# Mutations in a minibinder against a COQ10 START domain protein

The target is the coenzyme Q-binding protein COQ10 START domain-containing protein from Pseudomonadota.

Target sequence: MPEVNTSLNLGAVQLERVWTTLCEFERYPEFMEDVLDVTIEQSAGNEIISTWRVLLNGSELTWTERDLFLPDHRIVFQQIDGDLEVWSGEWSIKQVGNDISVQLDVIFDIGIPSLADVLHPIGERAIRANSRQMLEGIRDRILLSQLSKVVTEA

Starting minibinder sequence: MDAKKFDELMEFLKNSDFSEEEKDEKINDFIRDLFKRNDYKVFTDKTLESWNKIARIFLNDLQ

Computed backbone of the complex, before any changes:
């Protein structure tokens, strides 16, 4: 099963602000162009069921996933039902010196082995582009939020 | 093989003057035939719709 790993260094930002922004899945459409909708179907403890509507290389895919929020600043997700055969992975926050980096690791499968050689490289490209847009959106949101908080507290 | 046929179909549709509806029809015909020949256990209108979306990811990549 192919795996797409994408990361972005956010600079010297506060980990907890990164975590807060990362967890606000339902707000992603506000700052991520290709995330069209995120609906929280169910929420219990540190787990949610969320339904996503996302453009992947201009094609609108829809899926429902289970998201598990962990104390070590990871979000593990697994598709329950959707347009792909397999969609799972993990968001994680890592300290890199004085900087914070966010990583998105995706495992996917198209579900037709006879087309894998053709479809998976294209799927990898589309997913990497979407992942980078999402990480860049998170970075920009955090930087704006961090500036607002400094002004308010002054 | 199926991968080569899929790739040829995508290249053909990219270079065509077919409407988006006609392109969808040709993609759907390919998917129906693929699933029938490979004896996939579950095939529904939802399966076809999902696979059309996936084929469109590929077709758009050929731009």
């Amino acid at each position: 099963m192919p795996e797409v790993n994408t990361s972005l260094n956010l600079g010297a930002v506060q980990l907890e602000r990164v975590w807060t922004t990362l967890c606000e899945f339902e707000r992603y459409p506000e700052f991520m162009e290709d995330v069209l909708d995120v609906t929280i179907e169910q929420s219990a403890g540190n787990e949610i069921i969320s339904t996503w509507r996302v453009l992947l290389n201009g094609s609108e895919l829809t899926w429902t996933e289970r998201d598990l929020f962990l104390p070590d600043h990871r979000i593990v997700f697994q598709q329950i039902d959707g347009d792909l055969e397999v969609w799972s992975g993990e968001w994680s926050i890592k300290q890199v010196g004085n900087d914070i980096s966010v990583q998105l690791d995706v495992i996917f499968d198209i579900g037709i082995p006879s087309l894998a050689d053709v479809l998976h490289p294209i799927g990898e490209r589309a997913i990497r582009a979407n992942s980078r847009q999402m990480l860049e959106g998170i970075r920009d949101r955090i930087l704006l939020s961090q500036l607002s908080k400094v002004v308010t507290e002054a | 093989m199926d991968a080569k046929k899929f790739d040829e179909l995508m290249e053909f549709l990219k270079n065509s003057d077919f409407s988006e509806e006609e392109k969808d029809e040709k993609i759907n015909d390919f998917i129906r035939d693929l699933f029938k020949r490979n004896d996939y256990k579950v095939f529904t209108d939802k399966t076809l719709e999902s696979w059309n979306k996936i084929a469109r990811i590929f077709l758009n990549d050929l731009q």

All structures and effects on binding described here are predicted by computation, not measured experimentally.

## I57Y

The starting design is the first template, the best design so far against which a mutant is compared. Its I57, in helix 3, rests against target L56 and L61 and makes a backbone hydrogen bond to target N57. With I57Y, predicted binding is much weaker. The mutant cannot be placed reliably on the target, perhaps because the tyrosine ring is too bulky or polar for this aliphatic patch.

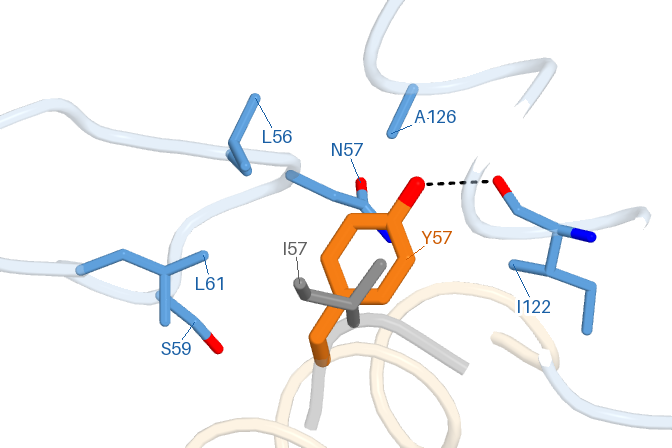
I57Y near target L56, N57 and L61, with the old side chain gray, the new one orange and target residues blue. Each close-up shows one of several predicted models, with close polar atoms joined by dashes; the text goes by what most predictions agree on, which may be fewer bonds.

## W51K

Binder W51, also in helix 3, lies against target I110, G111 and I112. The W51K mutant is predicted to bind better and becomes the template. Lysine still touches target I112 and hydrogen bonds to the backbone of I110, while binder D2 gains a hydrogen bond to target S114. Lysine probably suits this loop because its hydrocarbon stem covers nonpolar surface while its amine reaches an exposed carbonyl.

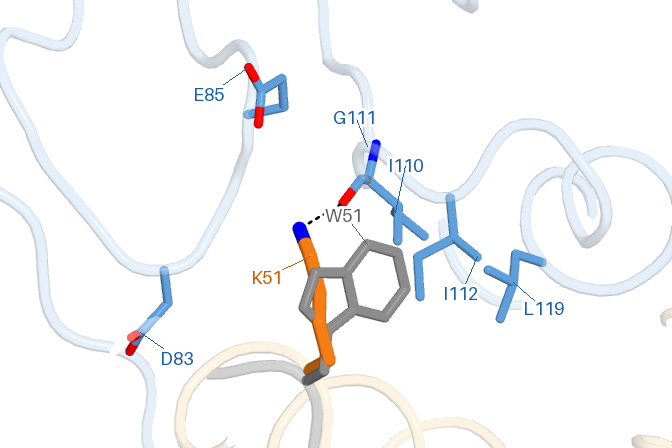
W51K beside target I110, G111 and I112.

## A3L and D61N

A3L enlarges a helix 1 residue touching target V118, and D61N neutralizes a helix 3 residue that contacts target I122 and forms a salt bridge with R125. The pair is predicted to be neutral and is not kept. The leucine reaches target L115 as well as V118, and the asparagine retains I122 and hydrogen bonds to R125. Binder I54 loses contact with target L84. The salt bridge seems replaceable, although opposing effects could cancel.

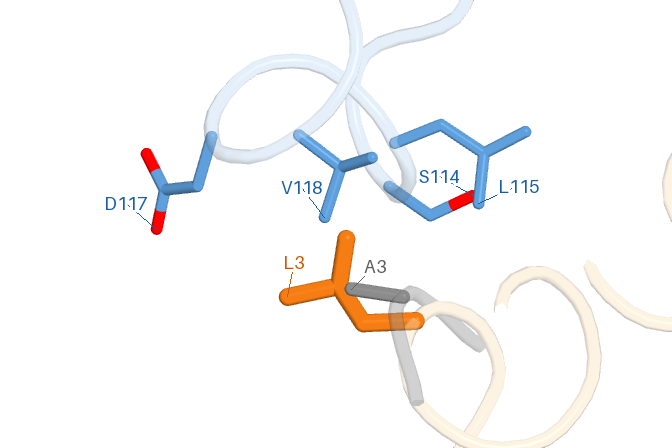
A3L near target L115 and V118.

## F6Y and K51R

F6Y adds a hydroxyl to a helix 1 ring seated against target L115, V118 and L119, while K51R replaces the lysine bonded to the backbone of target I110. This mutant is a far poorer predicted binder, and no dependable complex emerges. Burying a hydroxyl among nonpolar side chains may be costly, or arginine may fit the loop badly; the effects cannot be separated.

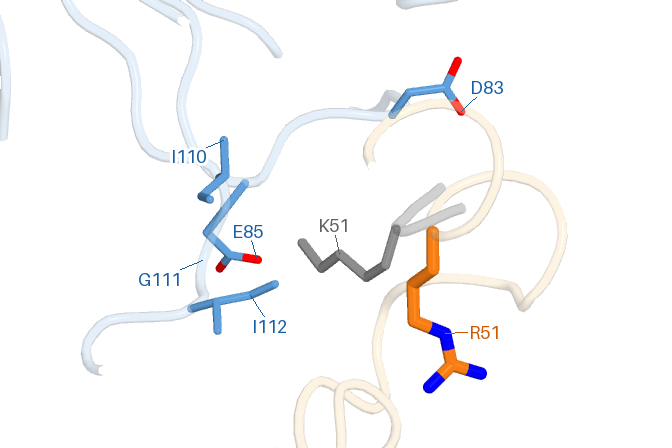
K51R beside target I110, G111 and I112.

## D2G and F58L

D2G removes the helix 1 side chain that hydrogen bonds to target S114. F58L shrinks a helix 3 residue contacting target V118, L119 and I122. Together they are expected to reduce affinity greatly. The glycine only grazes target L115, and the leucine keeps L119 and I122 but not V118. Binder F6 also loses target V118, and binder Y40 loses its hydrogen bond to the S114 backbone, suggesting a looser hold on this target helix.

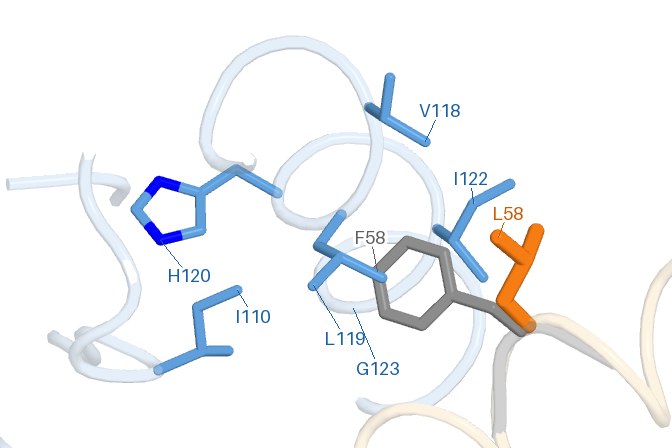
F58L, from the double mutant, near target V118, L119 and I122.

## F58L

Here F58L alone replaces the ring lying against target V118, L119 and I122. Predicted binding is weaker. Binder L58 and F6 again miss target V118, and binder D2 loses its hydrogen bond to target S114, so leucine may shift how helix 1 sits. The penalty is smaller than in the double mutant, which implies that D2G does harm of its own there.

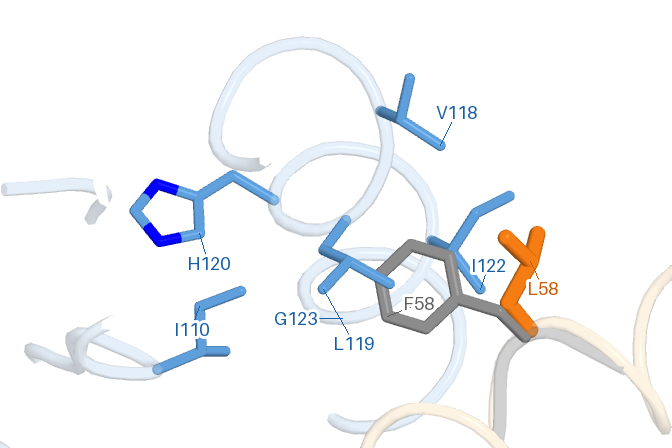
F58L near target V118, L119 and I122.

## I57H

I57H puts a polar ring in place of the isoleucine that contacts target L56 and L61. The mutation is predicted to be strongly deleterious. Histidine hydrogen bonds to the backbone of target L56 and touches L56, N57 and S59, but leaves L61. Although binder D61 gains a hydrogen bond to target N57, binder K53 and N60 lose theirs to target S59 and N57, respectively. As with tyrosine, a polar ring appears ill suited to these leucines.

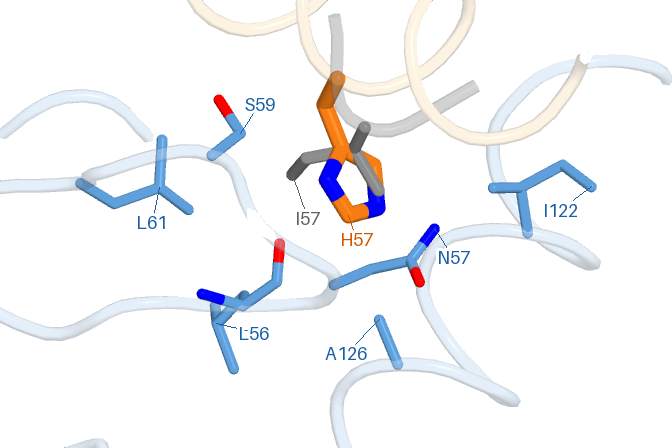
I57H among target L56, N57, S59 and L61.

## N38H and F58I

N38H alters a helix 2 residue that only brushes target S114, and F58I replaces the ring contacting target V118, L119 and I122. The mutant is predicted to bind worse. The histidine remains peripheral, the isoleucine misses V118, and binder I54 trades target L84 for L61. The resemblance to F58L suggests that a branched aliphatic side chain fits position 58 poorly, though N38H may contribute.

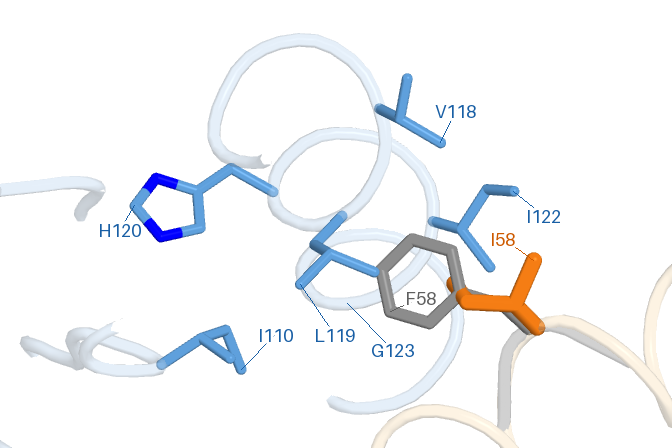
F58I near target V118, L119 and I122.

## I54N

Binder I54, in helix 3, nestles against target L84 and I110. Replacing it in I54N makes predicted binding much weaker, and the binder's placement becomes uncertain. Asparagine is similar in size but polar, so the likely cost is stripping water from an amide in nonpolar surroundings.

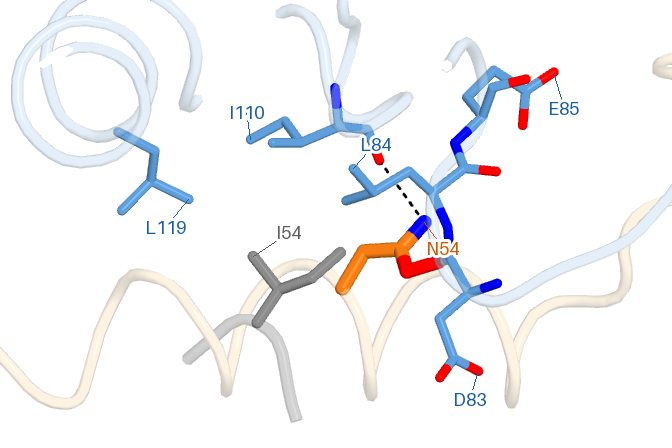
I54N near target L84 and I110.

## R56M and F58W

R56M changes a helix 3 residue in marginal contact with target S59, while F58W enlarges the ring against target V118, L119 and I122. A large reduction in affinity is expected. There is no trustworthy model of the new contacts. The indole may be too large for the site, but the loss of the arginine could also matter.

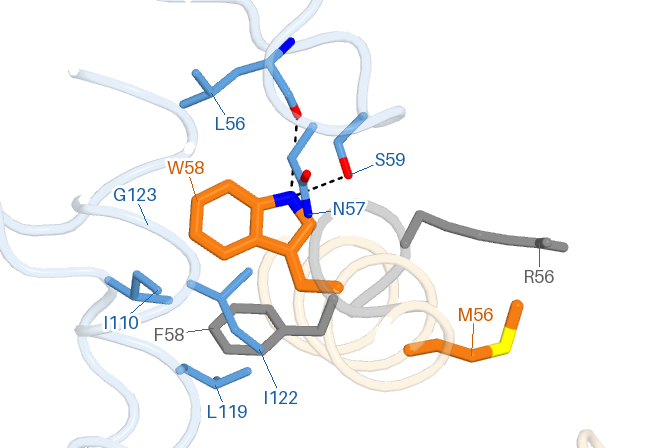
F58W and R56M with target S59, L119 and I122.

## D7I and K53N

D7I changes a helix 1 residue touching target V118. K53N replaces a helix 3 lysine that forms a salt bridge with target D83 and a backbone hydrogen bond to S59. Predicted binding is essentially unchanged, and the template stays. The isoleucine still touches V118; the asparagine gives up D83 but keeps the S59 bond and hydrogen bonds to the backbone of target E60. Bonding to this target strand may matter more than the charge.

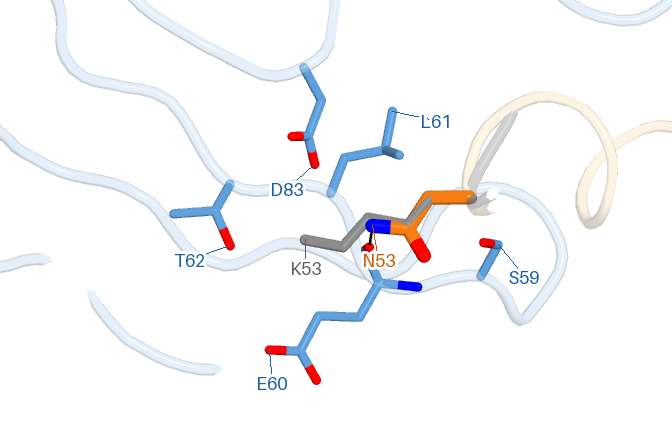
K53N near target S59, E60 and D83.

## D2I

D2I puts a nonpolar side chain where the binder's aspartate touches and hydrogen bonds to target S114. The mutant is predicted to bind far worse and has no well-defined binding mode. Like glycine, isoleucine offers no side-chain hydrogen bond. Aspartate also tends to stabilize the start of a helix, so either role could be involved.

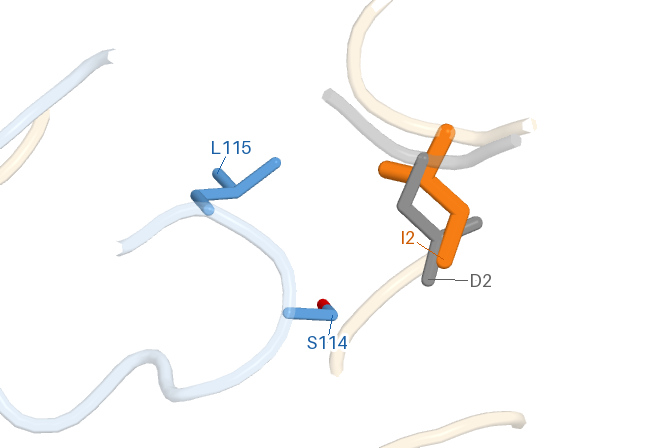
D2I laid onto the template's pose, near target S114 and L115.

## F58S

F58S swaps the ring against target V118, L119 and I122 for a small polar side chain. The mutation is predicted to be neutral and is not carried forward. Serine makes only glancing contact with L119 and I122. The contacts do not explain why it fares better than leucine, but lost packing at position 58 evidently cannot account for the earlier penalties by itself.

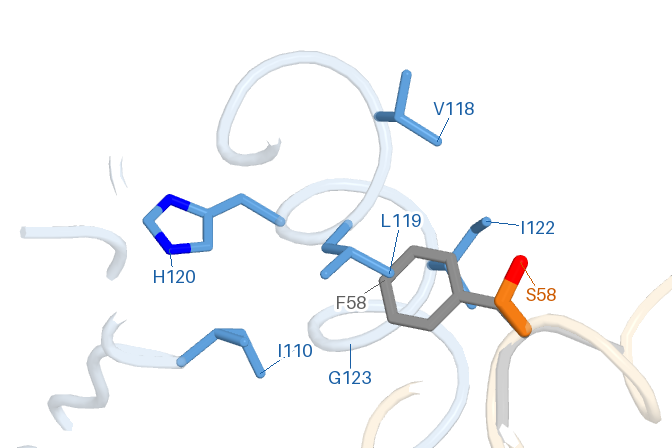
F58S near target V118, L119 and I122.

## F35W and F58Y

F35W enlarges a helix 2 ring touching target I112, and F58Y adds a hydroxyl to the ring against target V118, L119 and I122. Predicted binding is stronger, and both mutations join W51K in the template. Each new ring keeps its predecessor's partners, so the contacts offer no clear explanation. Tryptophan may cover I112 more fully, or tyrosine may suit a partly exposed site, but neither can be credited alone.

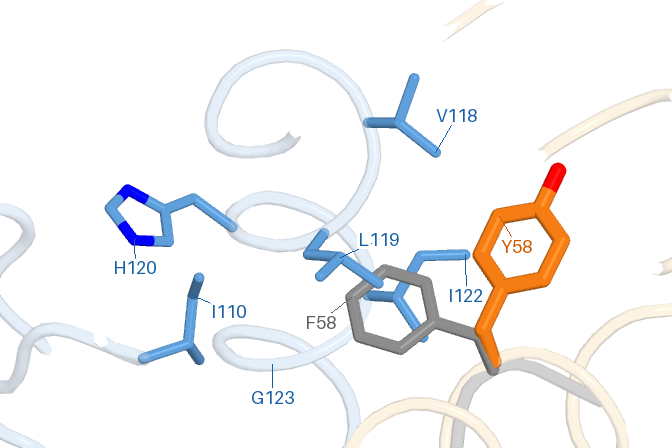
F58Y near target V118, L119 and I122.

## V42A

Binder V42 sits in the loop between helices 2 and 3, without lasting contact with the target. V42A leaves expected affinity about the same, and the template is retained. Alanine likewise stays clear of the interface, which probably explains the tolerance.

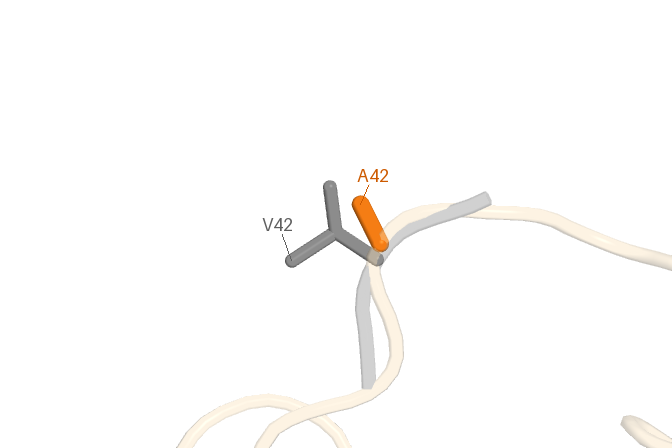
V42A, with no target residue close enough to be drawn.

## I54V

In the current template, I54 contacts target I110 and L119, and I54V shortens it by a carbon. The mutant is predicted to bind about as well and is not adopted. Valine holds on to I110 but no longer reaches L119. Set beside I54N, this suggests that nonpolar character matters more here than exact length.

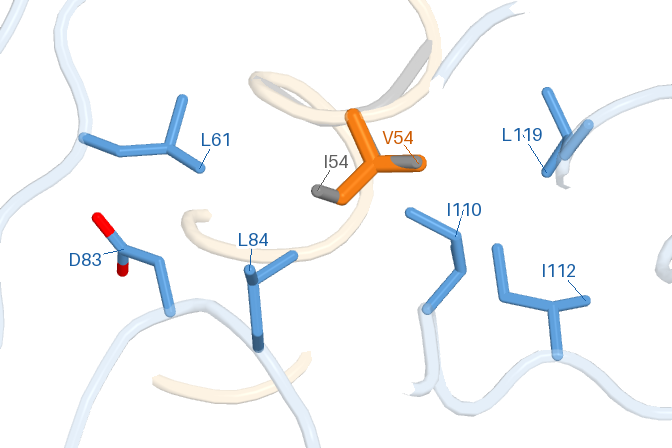
I54V near target L84, I110 and L119.

## I54V and A55I

This mutant again trims the residue against target I110 and L119 with I54V, and adds A55I at a neighbor with no persistent target contact. No appreciable change in affinity is expected, so the template stands. The valine touches only I110, and the new isoleucine skims target I112. Binder F30 gains contact with target L115 while binder D7 loses target V118, changes that may offset each other.

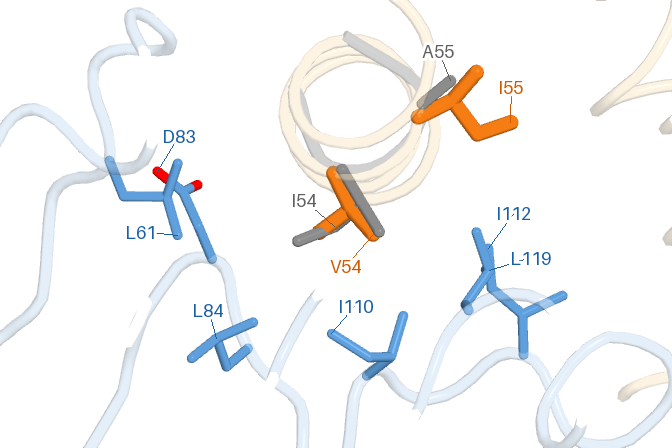
I54V and A55I near target I110, I112 and L119.

## Y40Q and K51L

Y40Q replaces a loop tyrosine that lies against target P113 and hydrogen bonds to the backbone and side chain of S114. K51L replaces the lysine that touches target I112 and bonds to the I110 backbone. The result is a poorer predicted binder, and it is not kept. The glutamine disengages, and the leucine retains only I112. Binder D2 and D7 also lose target S114 and V118, respectively. Lost hydrogen bonding is a plausible cause, though each mutation's share is unknown.

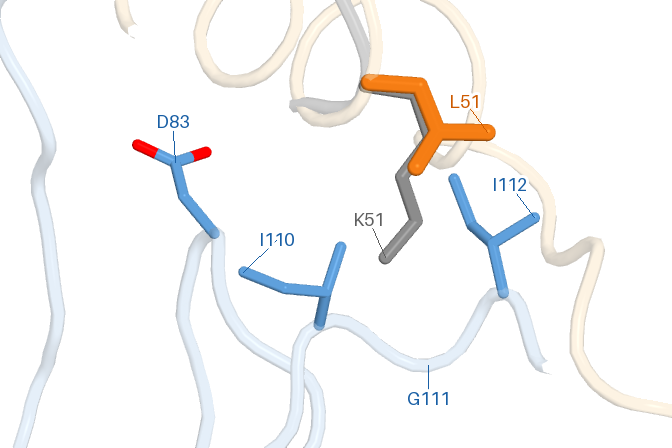
K51L beside target I110, G111 and I112.

## The final design

The best design carries F35W, W51K and F58Y. It is predicted to bind far better than the starting design, and its interface is modelled with confidence.

Final sequence: MDAKKFDELMEFLKNSDFSEEEKDEKINDFIRDLWKRNDYKVFTDKTLESKNKIARIYLNDLQ

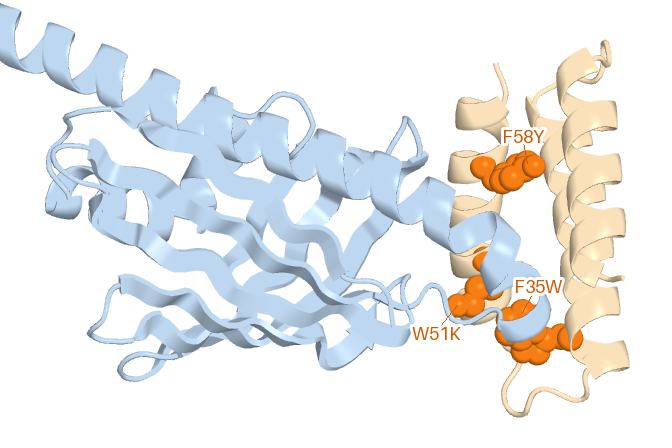
The final complex, with the target pale blue, the binder pale orange, and the F35W, W51K and F58Y side chains as orange spheres.

## What the target wants from a binder

The predictions favor nonpolar side chains over the target's leucines, isoleucines and valine. Binder I57 covers target L56 and L61, isoleucine or valine at position 54 meets target I110, and binder F6 lies against target L115, V118 and L119. Binder W35, on target I112, and Y58, on target V118, L119 and I122, are favored as a pair, although the tolerance of serine shows that position 58 need not be aromatic.

They also favor hydrogen bonds along the target segment from I110 to S114: lysine at binder position 51 to the I110 backbone, and aspartate at 2 and probably tyrosine at 40 to S114. The salt bridges of binder K53 and D61 appear replaceable by hydrogen bonds, and positions 3, 7, 42 and 55 accept the substitutions tried.

The predictions disfavor polar rings at position 57, asparagine at 54, leucine at 58, and isoleucine or glycine at 2. F6Y with K51R, N38H with F58I, R56M with F58W, and Y40Q with K51L are also predicted to weaken binding, but that evidence applies only to each pair as a whole.